The target is a DprA winged helix domain-containing protein from Luteitalea sp. TBR-22: MAFRLLLSGGMNQRAHPSFNRPEALQRVVGEYLEMPGLSLSASQAARLWHLDARQCEQLLEVLVDRHFLHRTSRGLYVRPSQH

The starting binder is an antibody Fv: VH: EVQLVESGPGLVKPSETLSLTCTVSRFSISDYNLTWIRQPPGKGLEWIGGILLLGLTSYSSWAKSRVTISVDTSKNQFSLKLSSVTAADTAVYYCARQGKIGRRFTRFADLWGQGTLVTVSS VL: DIQMTQSPSSLSASVGDRVTITCQSIKSSIDIRVGWYQQKPGKAPKLLIYEASSLQSGVPSRFSGSGSGTDFTLTISSLQPEDFATYYCAGFDRSSQRDTFGQGTKVEIK

Folding the sequences together gives this model.
């Protein structure tokens, strides 16, 4: 339920006008599901996926808030490890 | 032995909505990416759309304006609604899941339902 | 959506023959994942090959996949009676998160 609110444009006015948030979110989630070992900074992810850097960071932070990703102390976004 | 089963009306009238449900057993739909595929009689496979973990949907370009895929995790079911049907929508409809190796999703369907024929006719 | 062009559309072969089916995408392989499915009449498709060359569990080793760039191949090294079926390539576009199928290749017994 709450994840769908993010898709429906619950983001603040800081979103880049040309940024397709639902499409970008699908790609980021899909990439981490296919490659769970990914470890990327926000700038690396933005370059890799051709996304606006600021909006990419916002999207990655949303995924951290939802416990899909974890941000390390060095600023890398990773899938949570399993014990 | 059957882990995915498509169900719904086998006959739908033109301009109405085709509605199908995939009932899943022996695994949780919350743990897999899920997809719908169709095949018109005597023709090839056609991807309709899918749903990633976390409820993210993607659709083929033709499906985007007419198709809704949704999940009901409490019933371990996911569904397909296709609006404004025509005879061209007559097909066998399959539900399927994408495979995993450990934590890694492979993006290809490793388990399919048996399929259900839906005929669009007056 | 990406396009996957499969060839030939049909072929006739004998038991023991080496069979090759090709699939071509309009996009480079860096953003594309390719898989291969087998379908027998009246049955759901069965995954044979994922990620161009990885053999799905339970699939006989006579099936192999190869390719990179835009060109991909499914090979059956020695055709068996149970291999007469229709074969589909499938392309997954990572950038759009969308799938597409080739049009299929029917392999018939000579």
């Amino acid at each position: 339920m709450a994840f769908r609110l993010l898709l429906s444009g619950g983001m603040n006015q800081r979103a880049h006008p040309s940024f397709n948030r639902p499409e970008a979110l699908q790609r980021v989630v899909g990439e981490y599901l296919e490659m769970p070992g990914l470890s990327l900074s926000a700038s690396q992810a933005a370059r890799l996926w051709h996304l606006d850097a600021r909006q990419c960071e916002q999207l990655l932070e949303v995924l951290v808030d939802r416990h899909f990703l974890h941000r390390t102390s060095r600023g890398l976004y990773v899938r949570p490890s399993q014990h | 032995e059957v882990q995915l089963v498509e169900s719904g009306p086998g006959l739908v009238k033109p301009s109405e909505t085709l509605s199908l449900t995939c009932t899943v057993s022996r695994f949780s739909i919350s743990d897999y990416n899920l997809t719908w595929i169709r095949q018109p009689p005597g023709k090839g496979l056609e991807w309709i759309g899918g749903i990633l973990l976390l409820g993210l949907t993607s659709y083929s370009s033709w499906a985007k304006s007419r198709v809704t895929i949704s999940v009901d995790t409490s019933k371990n079911q996911f569904s397909l609604k296709l609006s404004s049907v025509t005879a061209a929508d007559t097909a066998v409809y399959y539900c399927a899941r994408q495979g995993k190796i450990g934590r890694r999703f492979t993006r290809f369907a490793d388990l399919w339902g048996q399929g259900t024929l839906v005929t669009v006719s007056s | 959506d990406i396009q996957m062009t499969q060839s030939p559309s049909s072929l006739s072969a004998s038991v023991g023959d080496r069979v090759t089916i090709t699939c071509q995408s309009i996009k480079s392989s860096i953003d594309i994942r390719v898989g291969w499915y087998q379908q027998k009449p009246g049955k759901a498709p069965k995954l044979l090959i994922y990620e161009a060359s990885s053999l799905q569990s339970g699939v006989p080793s006579r099936f192999s996949g190869s390719g990179s760039g835009t060109d991909f191949t499914l090979t059956i090294s020695s055709l068996q009676p149970e291999d007469f079926a229709t074969y589909y390539c499938a392309g997954f576009d990572r950038s759009s998160q969308r799938d597409t199928f080739g049009q299929g290749t029917k392999v018939e017994i000579k």

The site centers on a target helix with a greasy patch (Val29 and Leu33, with Phe68 nearby) and a polar flank (Gln26, Arg27, Glu31, Glu34). At the start, CDR-H2 leucines cover the patch, CDR-H3 reaches toward Pro36 and the target's tail, and the light chain supplies salt bridges.

Binder residues carry HC or LC, for heavy or light chain, and bare residue names belong to the target. Numbering is sequential along each chain. However plausible they look, all structures and binding effects here are computed, not measured.

The first step, HC L52V/R104M with LC Q97L, is predicted to weaken binding greatly. HC Leu52 grazes the helix, HC Arg104 rests against Glu34 and Pro36, and LC Gln97 meets Gln26 and Arg27. The variant has no reliable placement, so its contacts are unknown, but swapping two polar side chains for greasy ones may suit these polar neighbors poorly. The starting design stays.

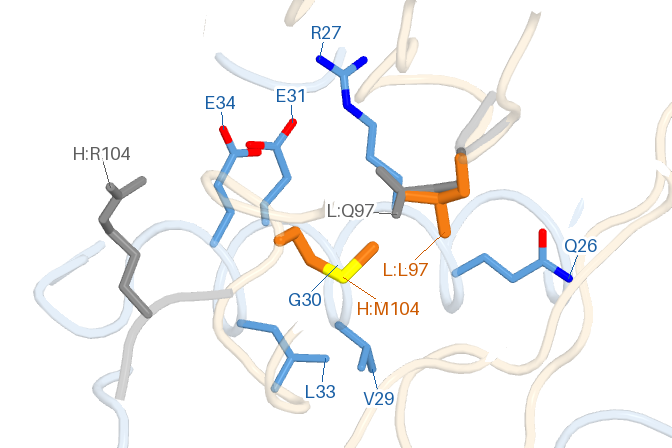
LC Q97L and HC R104M laid onto the earlier pose near Gln26, Arg27 and Glu34, with old side chains gray, new ones orange and target residues blue. Only one of the repeated predictions is pictured each time, with dashes for its possible hydrogen bonds; the text goes by what most predictions agree on, which may be fewer bonds.

Applied to the starting design, HC D31Y/L54R with LC D99A favors binding in the model. HC Leu54 lies against Phe3, Val29 and Phe68, whereas HC Arg54 hydrogen bonds to Arg66 through its own backbone. HC Leu53 moves from Leu33 to Phe3 and Val29. The other two positions make no lasting contact, though losing their negative charges might help near Glu31 and Glu34. All three changes carry forward, with the credit unresolved.

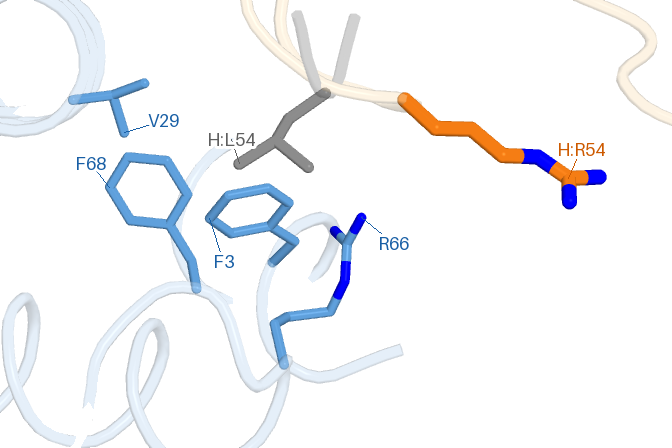
HC L54R with Phe3, Val29, Arg66 and Phe68.

For HC L56K/R104L with LC S96N, the model expects binding to fall steeply. It finds no convincing pose. HC Leu56 nestles against Leu25, Gln26 and Val29, where lysine would probably have to bury a charge, and leucine at HC 104 removes a positive charge beside Glu34. LC Ser96 only skims Gln26.

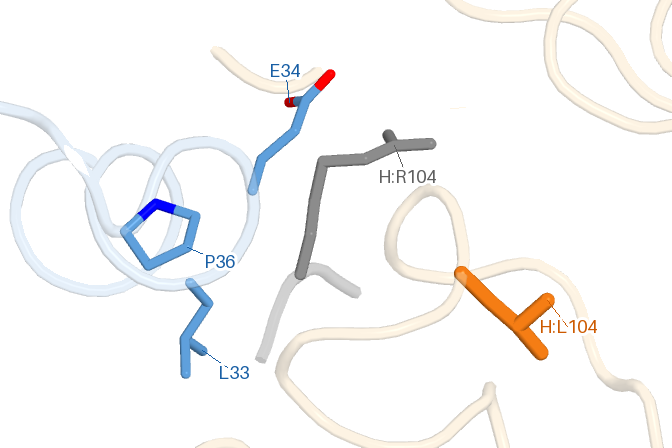
HC R104L laid onto the earlier pose beside Leu33, Glu34 and Pro36.

The thing to know about LC S95R/S96H is that it weakens the predicted interaction. Both serines sit at the rim. LC Arg95 now presses against Arg27, like charge against like, while LC His96 only brushes Glu23 and Gln26. LC Asp31 loses its salt bridge to Arg27, and HC Arg103 lets go of Pro36 and the Pro80 backbone. Repulsion is a plausible contributor.

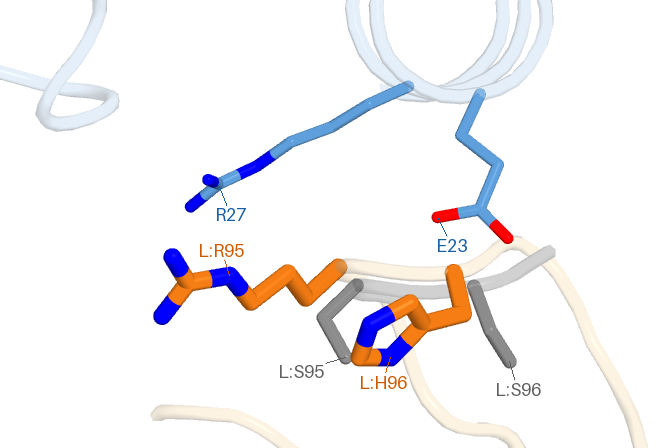
LC S95R/S96H with Glu23 and Arg27.

HC L52I with LC Q97A sharply weakens modelled binding. In the best design so far, HC Leu52 touches Gln26 and Leu33, and LC Gln97 lies over Gln26 and Gly30. Isoleucine branches closer to the backbone and alanine has little reach, so both could spoil the fit, though there is no trustworthy pose to check.

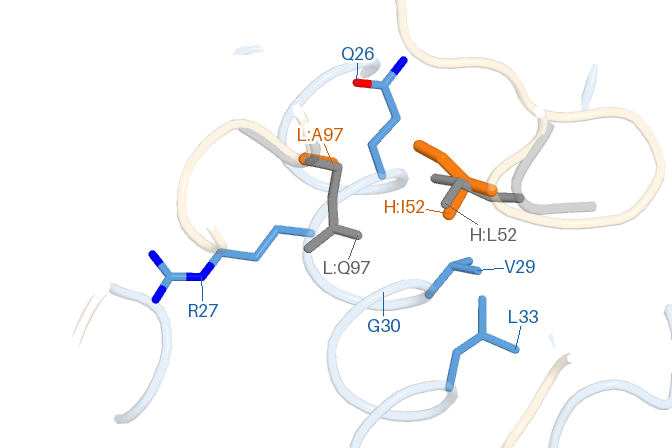
LC Q97A and HC L52I laid onto the earlier pose near Gln26, Gly30 and Leu33.

Applied to the best design so far, LC R94N/S95K/S96R strongly disfavors predicted binding, and the complex is left uncertain. LC Arg94 forms salt bridges with Glu31 and Glu34, which a short, neutral asparagine cannot do. The new positive charges land at positions nearer Arg27 and Gln26, so they are unlikely to compensate.

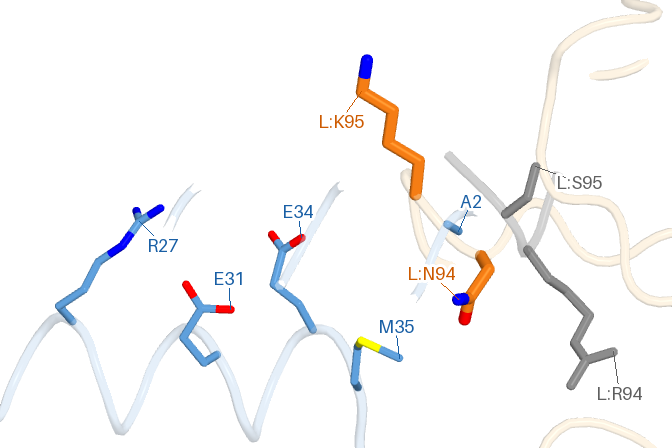
LC R94N/S95K with Arg27, Glu31 and Glu34.

For HC Y31D/N33G with LC R33Y, binding is expected to drop a long way. No dependable pose emerges. Tyrosine cannot keep the salt bridge from LC Arg33 to Glu34, the most obvious suspect. However, HC 31 also regains its negative charge, and glycine could loosen CDR-H1 where HC Asn33 grazes Leu33.

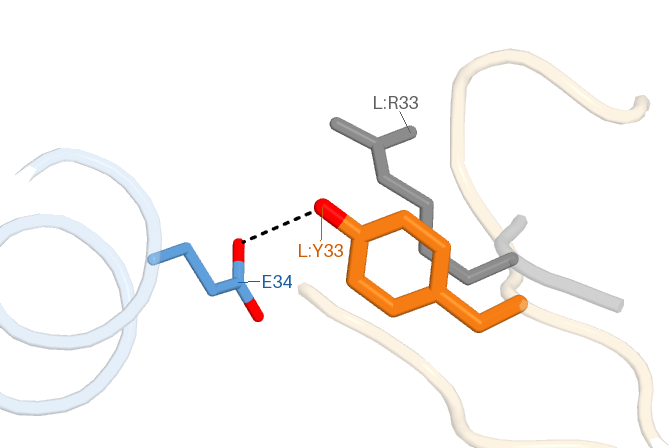
LC R33Y beside Glu34.

HC L56W/R104Y with LC R94Y leaves the computed interaction much weaker. Two arginines next to Glu34 become uncharged rings, and a bulky tryptophan replaces the leucine against Leu25 and Val29. Lost charge pairing and crowding are both reasonable guesses, but the model cannot place this variant with confidence.

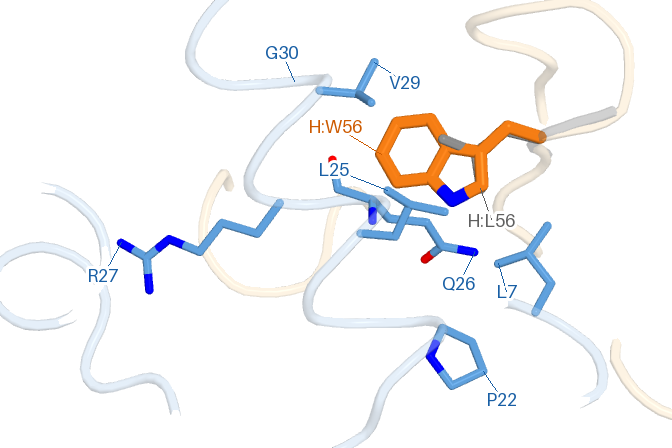
HC L56W laid onto the earlier pose near Leu25, Gln26 and Val29.

HC Q98E with LC S95R improves predicted binding. Neither glutamine nor glutamate at HC 98 holds a target contact, and LC Arg95 only brushes Glu23, Gln26 and Arg27. The pose shifts, however: HC Tyr31 reaches Gln82, HC Arg54 meets His67, and HC Leu53 leaves Phe3 and Val29 for Leu33.

The gain may come from that reseating, though the contacts don't show which change drives it. LC S95R also appeared in an earlier losing step, so its setting seems to matter. Both changes join the best design so far.

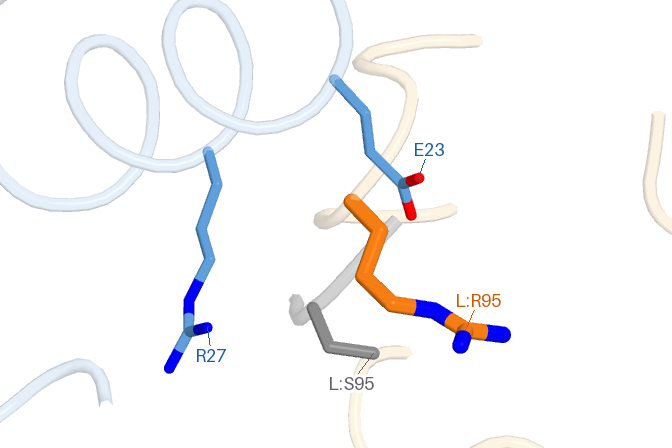
LC S95R with Glu23 and Arg27.

Applied to that design, HC L53V/R104F heavily disfavors binding in the model, with no settled pose. HC Leu53 now spans Leu33 and Phe68, a gap valine may be too short to fill. Phenylalanine at HC 104 might suit Pro36, but it offers Glu34 no complementary charge.

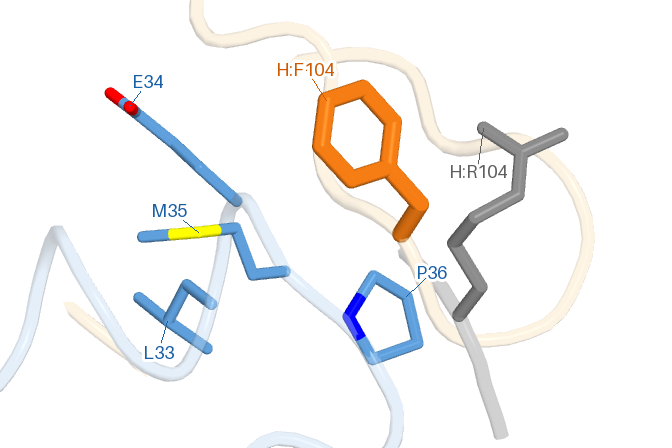
HC R104F with Leu33, Glu34, Met35 and Pro36.

For HC L53Y/L56W, the model expects a large fall in binding. HC Tyr53 keeps Leu33 and Phe68 and adds His83. HC Trp56 keeps Val29 but trades Phe68 for Leu25, Leu63 and Arg66. Meanwhile, HC Tyr31 loses Gln82, and the hydrogen bonds from HC Arg54 to Arg66 and HC Arg103 to Ser81 disappear. The larger rings seem to gain local contact by displacing other parts of the interface.

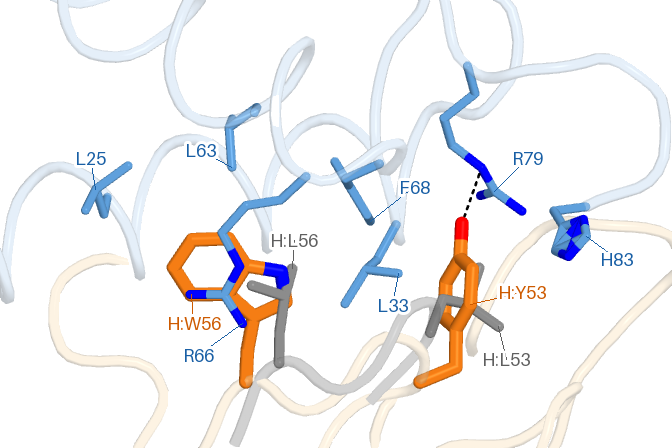
HC L53Y/L56W with Leu25, Leu33, Leu63, Arg66, Phe68 and His83.

The thing to know about HC L56Y with LC F92I is that it greatly weakens the modelled interaction. HC Tyr56 also gives up Phe68, reaching Leu25, Gln26 and Arg66, and the HC Arg54 hydrogen bond goes again. LC Ile92 loses the phenylalanine's faint touch on Glu34. A new salt bridge from LC Arg95 to Glu23 doesn't rescue the design. The echo of tryptophan suggests that HC 56 has little room for rings.

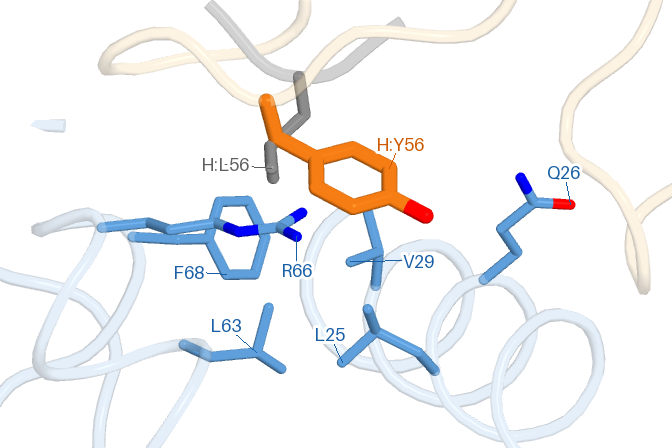
HC L56Y with Leu25, Gln26, Val29, Arg66 and Phe68.

HC L53F/R104I is predicted to weaken binding severely. HC Phe53 keeps Phe68 but swaps Leu33 for Arg66, while HC Arg54 loses His67 and Phe68. HC Ile104 still touches Glu34 and Pro36, just as arginine does. Either a displaced CDR-H2 or the missing charge could be responsible.

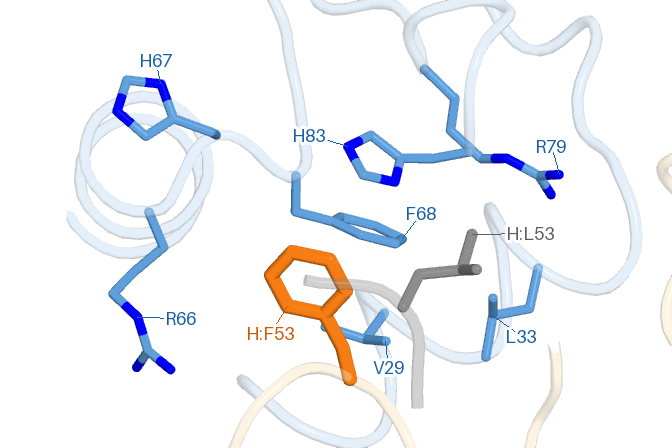
HC L53F with Leu33, Arg66, His67 and Phe68.

Applied to the best design so far, HC R54F with LC I32F/S96N strongly disfavors computed binding. HC Phe54 keeps the backbone hydrogen bond to Arg66 but turns from His67 toward Val29 and Leu63. It may be crowding its neighbors, since HC Leu53 loses Leu33 and HC Leu56 loses Phe68. The LC positions have little or no target contact either way, although an indirect effect is possible.

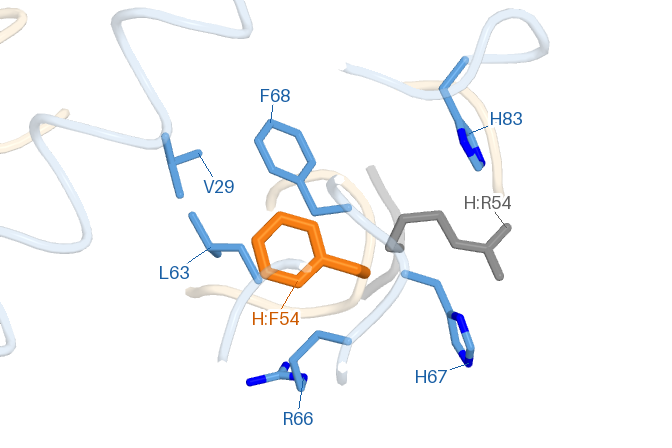
HC R54F with Val29, Leu63, Arg66, His67 and Phe68.

For HC S30R/R54K, the model expects binding to hold about level. HC Lys54 keeps His67 and Phe68 and adds His83, without the hydrogen bond to Arg66. HC 30 merely grazes His83 as either residue, and LC Arg95 gains a salt bridge to Glu23. A long, flexible, positive side chain seems acceptable at HC 54, and that hydrogen bond may be dispensable. Neither change is kept.

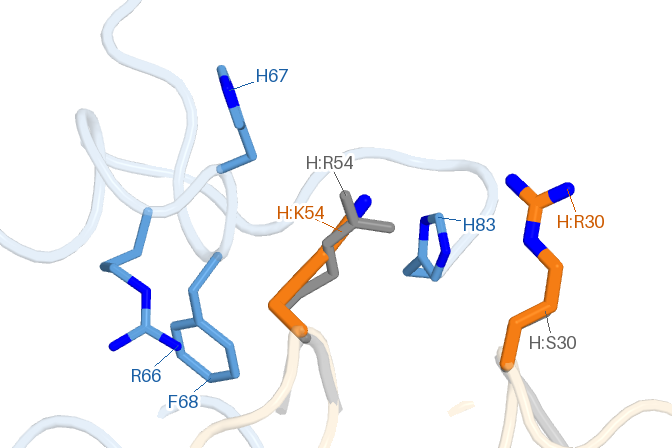
HC S30R/R54K with Arg66, His67, Phe68 and His83.

HC S30T/L53I/R54Y makes the predicted interaction far weaker. HC Ile53 and HC Tyr54 keep their predecessors' packing partners, but the bond to Arg66 is gone and HC Thr30 no longer skims His83. HC Tyr31 loses Gln82, HC Leu56 loses Phe68, and HC Arg103 loses its hydrogen bond to Ser81. Altered branching and a stiff ring may be enough to unsettle the surrounding fit.

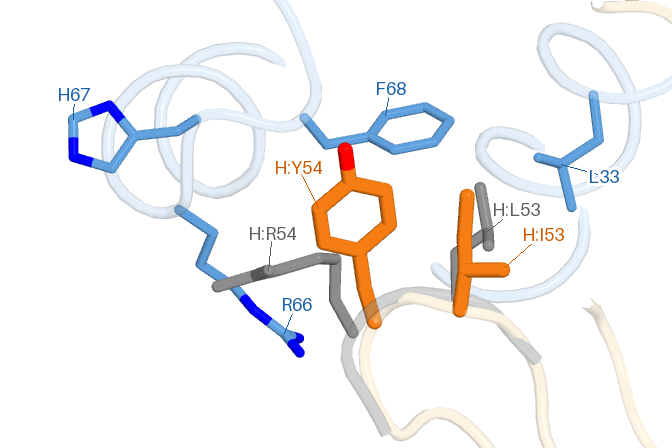
HC L53I/R54Y with Leu33, Arg66, His67 and Phe68, the old binder laid onto the new pose.

HC L52P with LC R33K weakens modelled binding by a wide margin. LC Lys33 preserves the salt bridge to Glu34, and HC Pro52 sits against Val29, where leucine lightly touches Val29 and Leu33. These contacts don't explain the drop. Proline might distort CDR-H2, but it isn't tested alone.

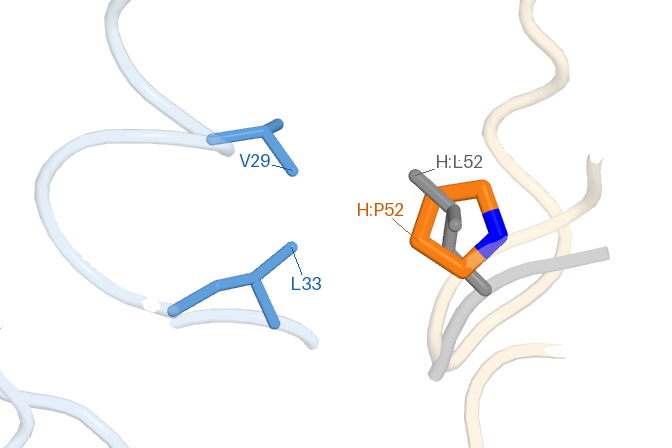
HC L52P with Val29 and Leu33.

The best design overall carries HC D31Y/L54R/Q98E and LC S95R/D99A. It has a confidently modelled interface and is predicted to bind far better than the start: VH: EVQLVESGPGLVKPSETLSLTCTVSRFSISYYNLTWIRQPPGKGLEWIGGILLRGLTSYSSWAKSRVTISVDTSKNQFSLKLSSVTAADTAVYYCAREGKIGRRFTRFADLWGQGTLVTVSS VL: DIQMTQSPSSLSASVGDRVTITCQSIKSSIDIRVGWYQQKPGKAPKLLIYEASSLQSGVPSRFSGSGSGTDFTLTISSLQPEDFATYYCAGFDRRSQRATFGQGTKVEIK

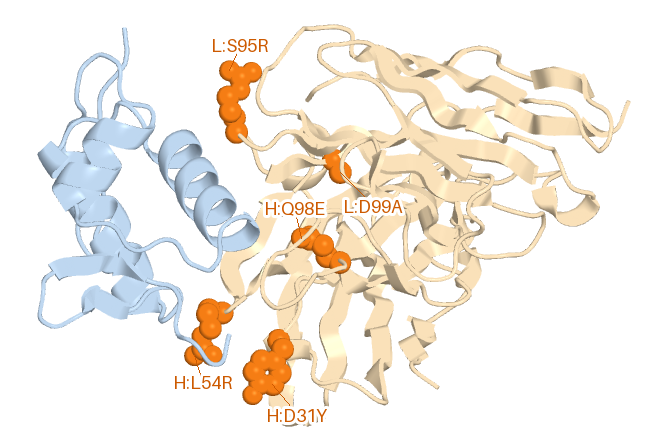
The whole final complex, target pale blue and binder pale orange, with side chains that differ from the start as orange spheres.

So what does this target want? Since no step makes just one change, these are patterns across the predictions. They favor leucine at HC 53 and HC 56, covering Val29, Leu33 and Phe68, with HC Leu52 left alongside. At HC 54, next to His67 and Phe68, they favor arginine or lysine.

They also favor positive charge around Glu34. LC Arg33, LC Arg94 and HC Arg107 form salt bridges to it, LC Arg94 also pairs with Glu31, and HC Arg104 lies against Glu34 and Pro36. The best design rounds this out with HC Phe105 bonded backbone to backbone with Leu33, LC Gln97 against Gln26, HC Arg103 hydrogen bonded to the backbone of Pro36, Pro80 and Ser81, and HC Tyr31 against Gln82 and His83.

The predictions argue against aromatic rings at HC 53, 54 and 56, against reshaping the CDR-H2 leucines with valine, isoleucine or proline, against shortening LC Gln97 or making it greasy, and against neutral replacements for the arginines near Glu34. An extra contact seems to be worth little if it pulls the neighboring residues out of place.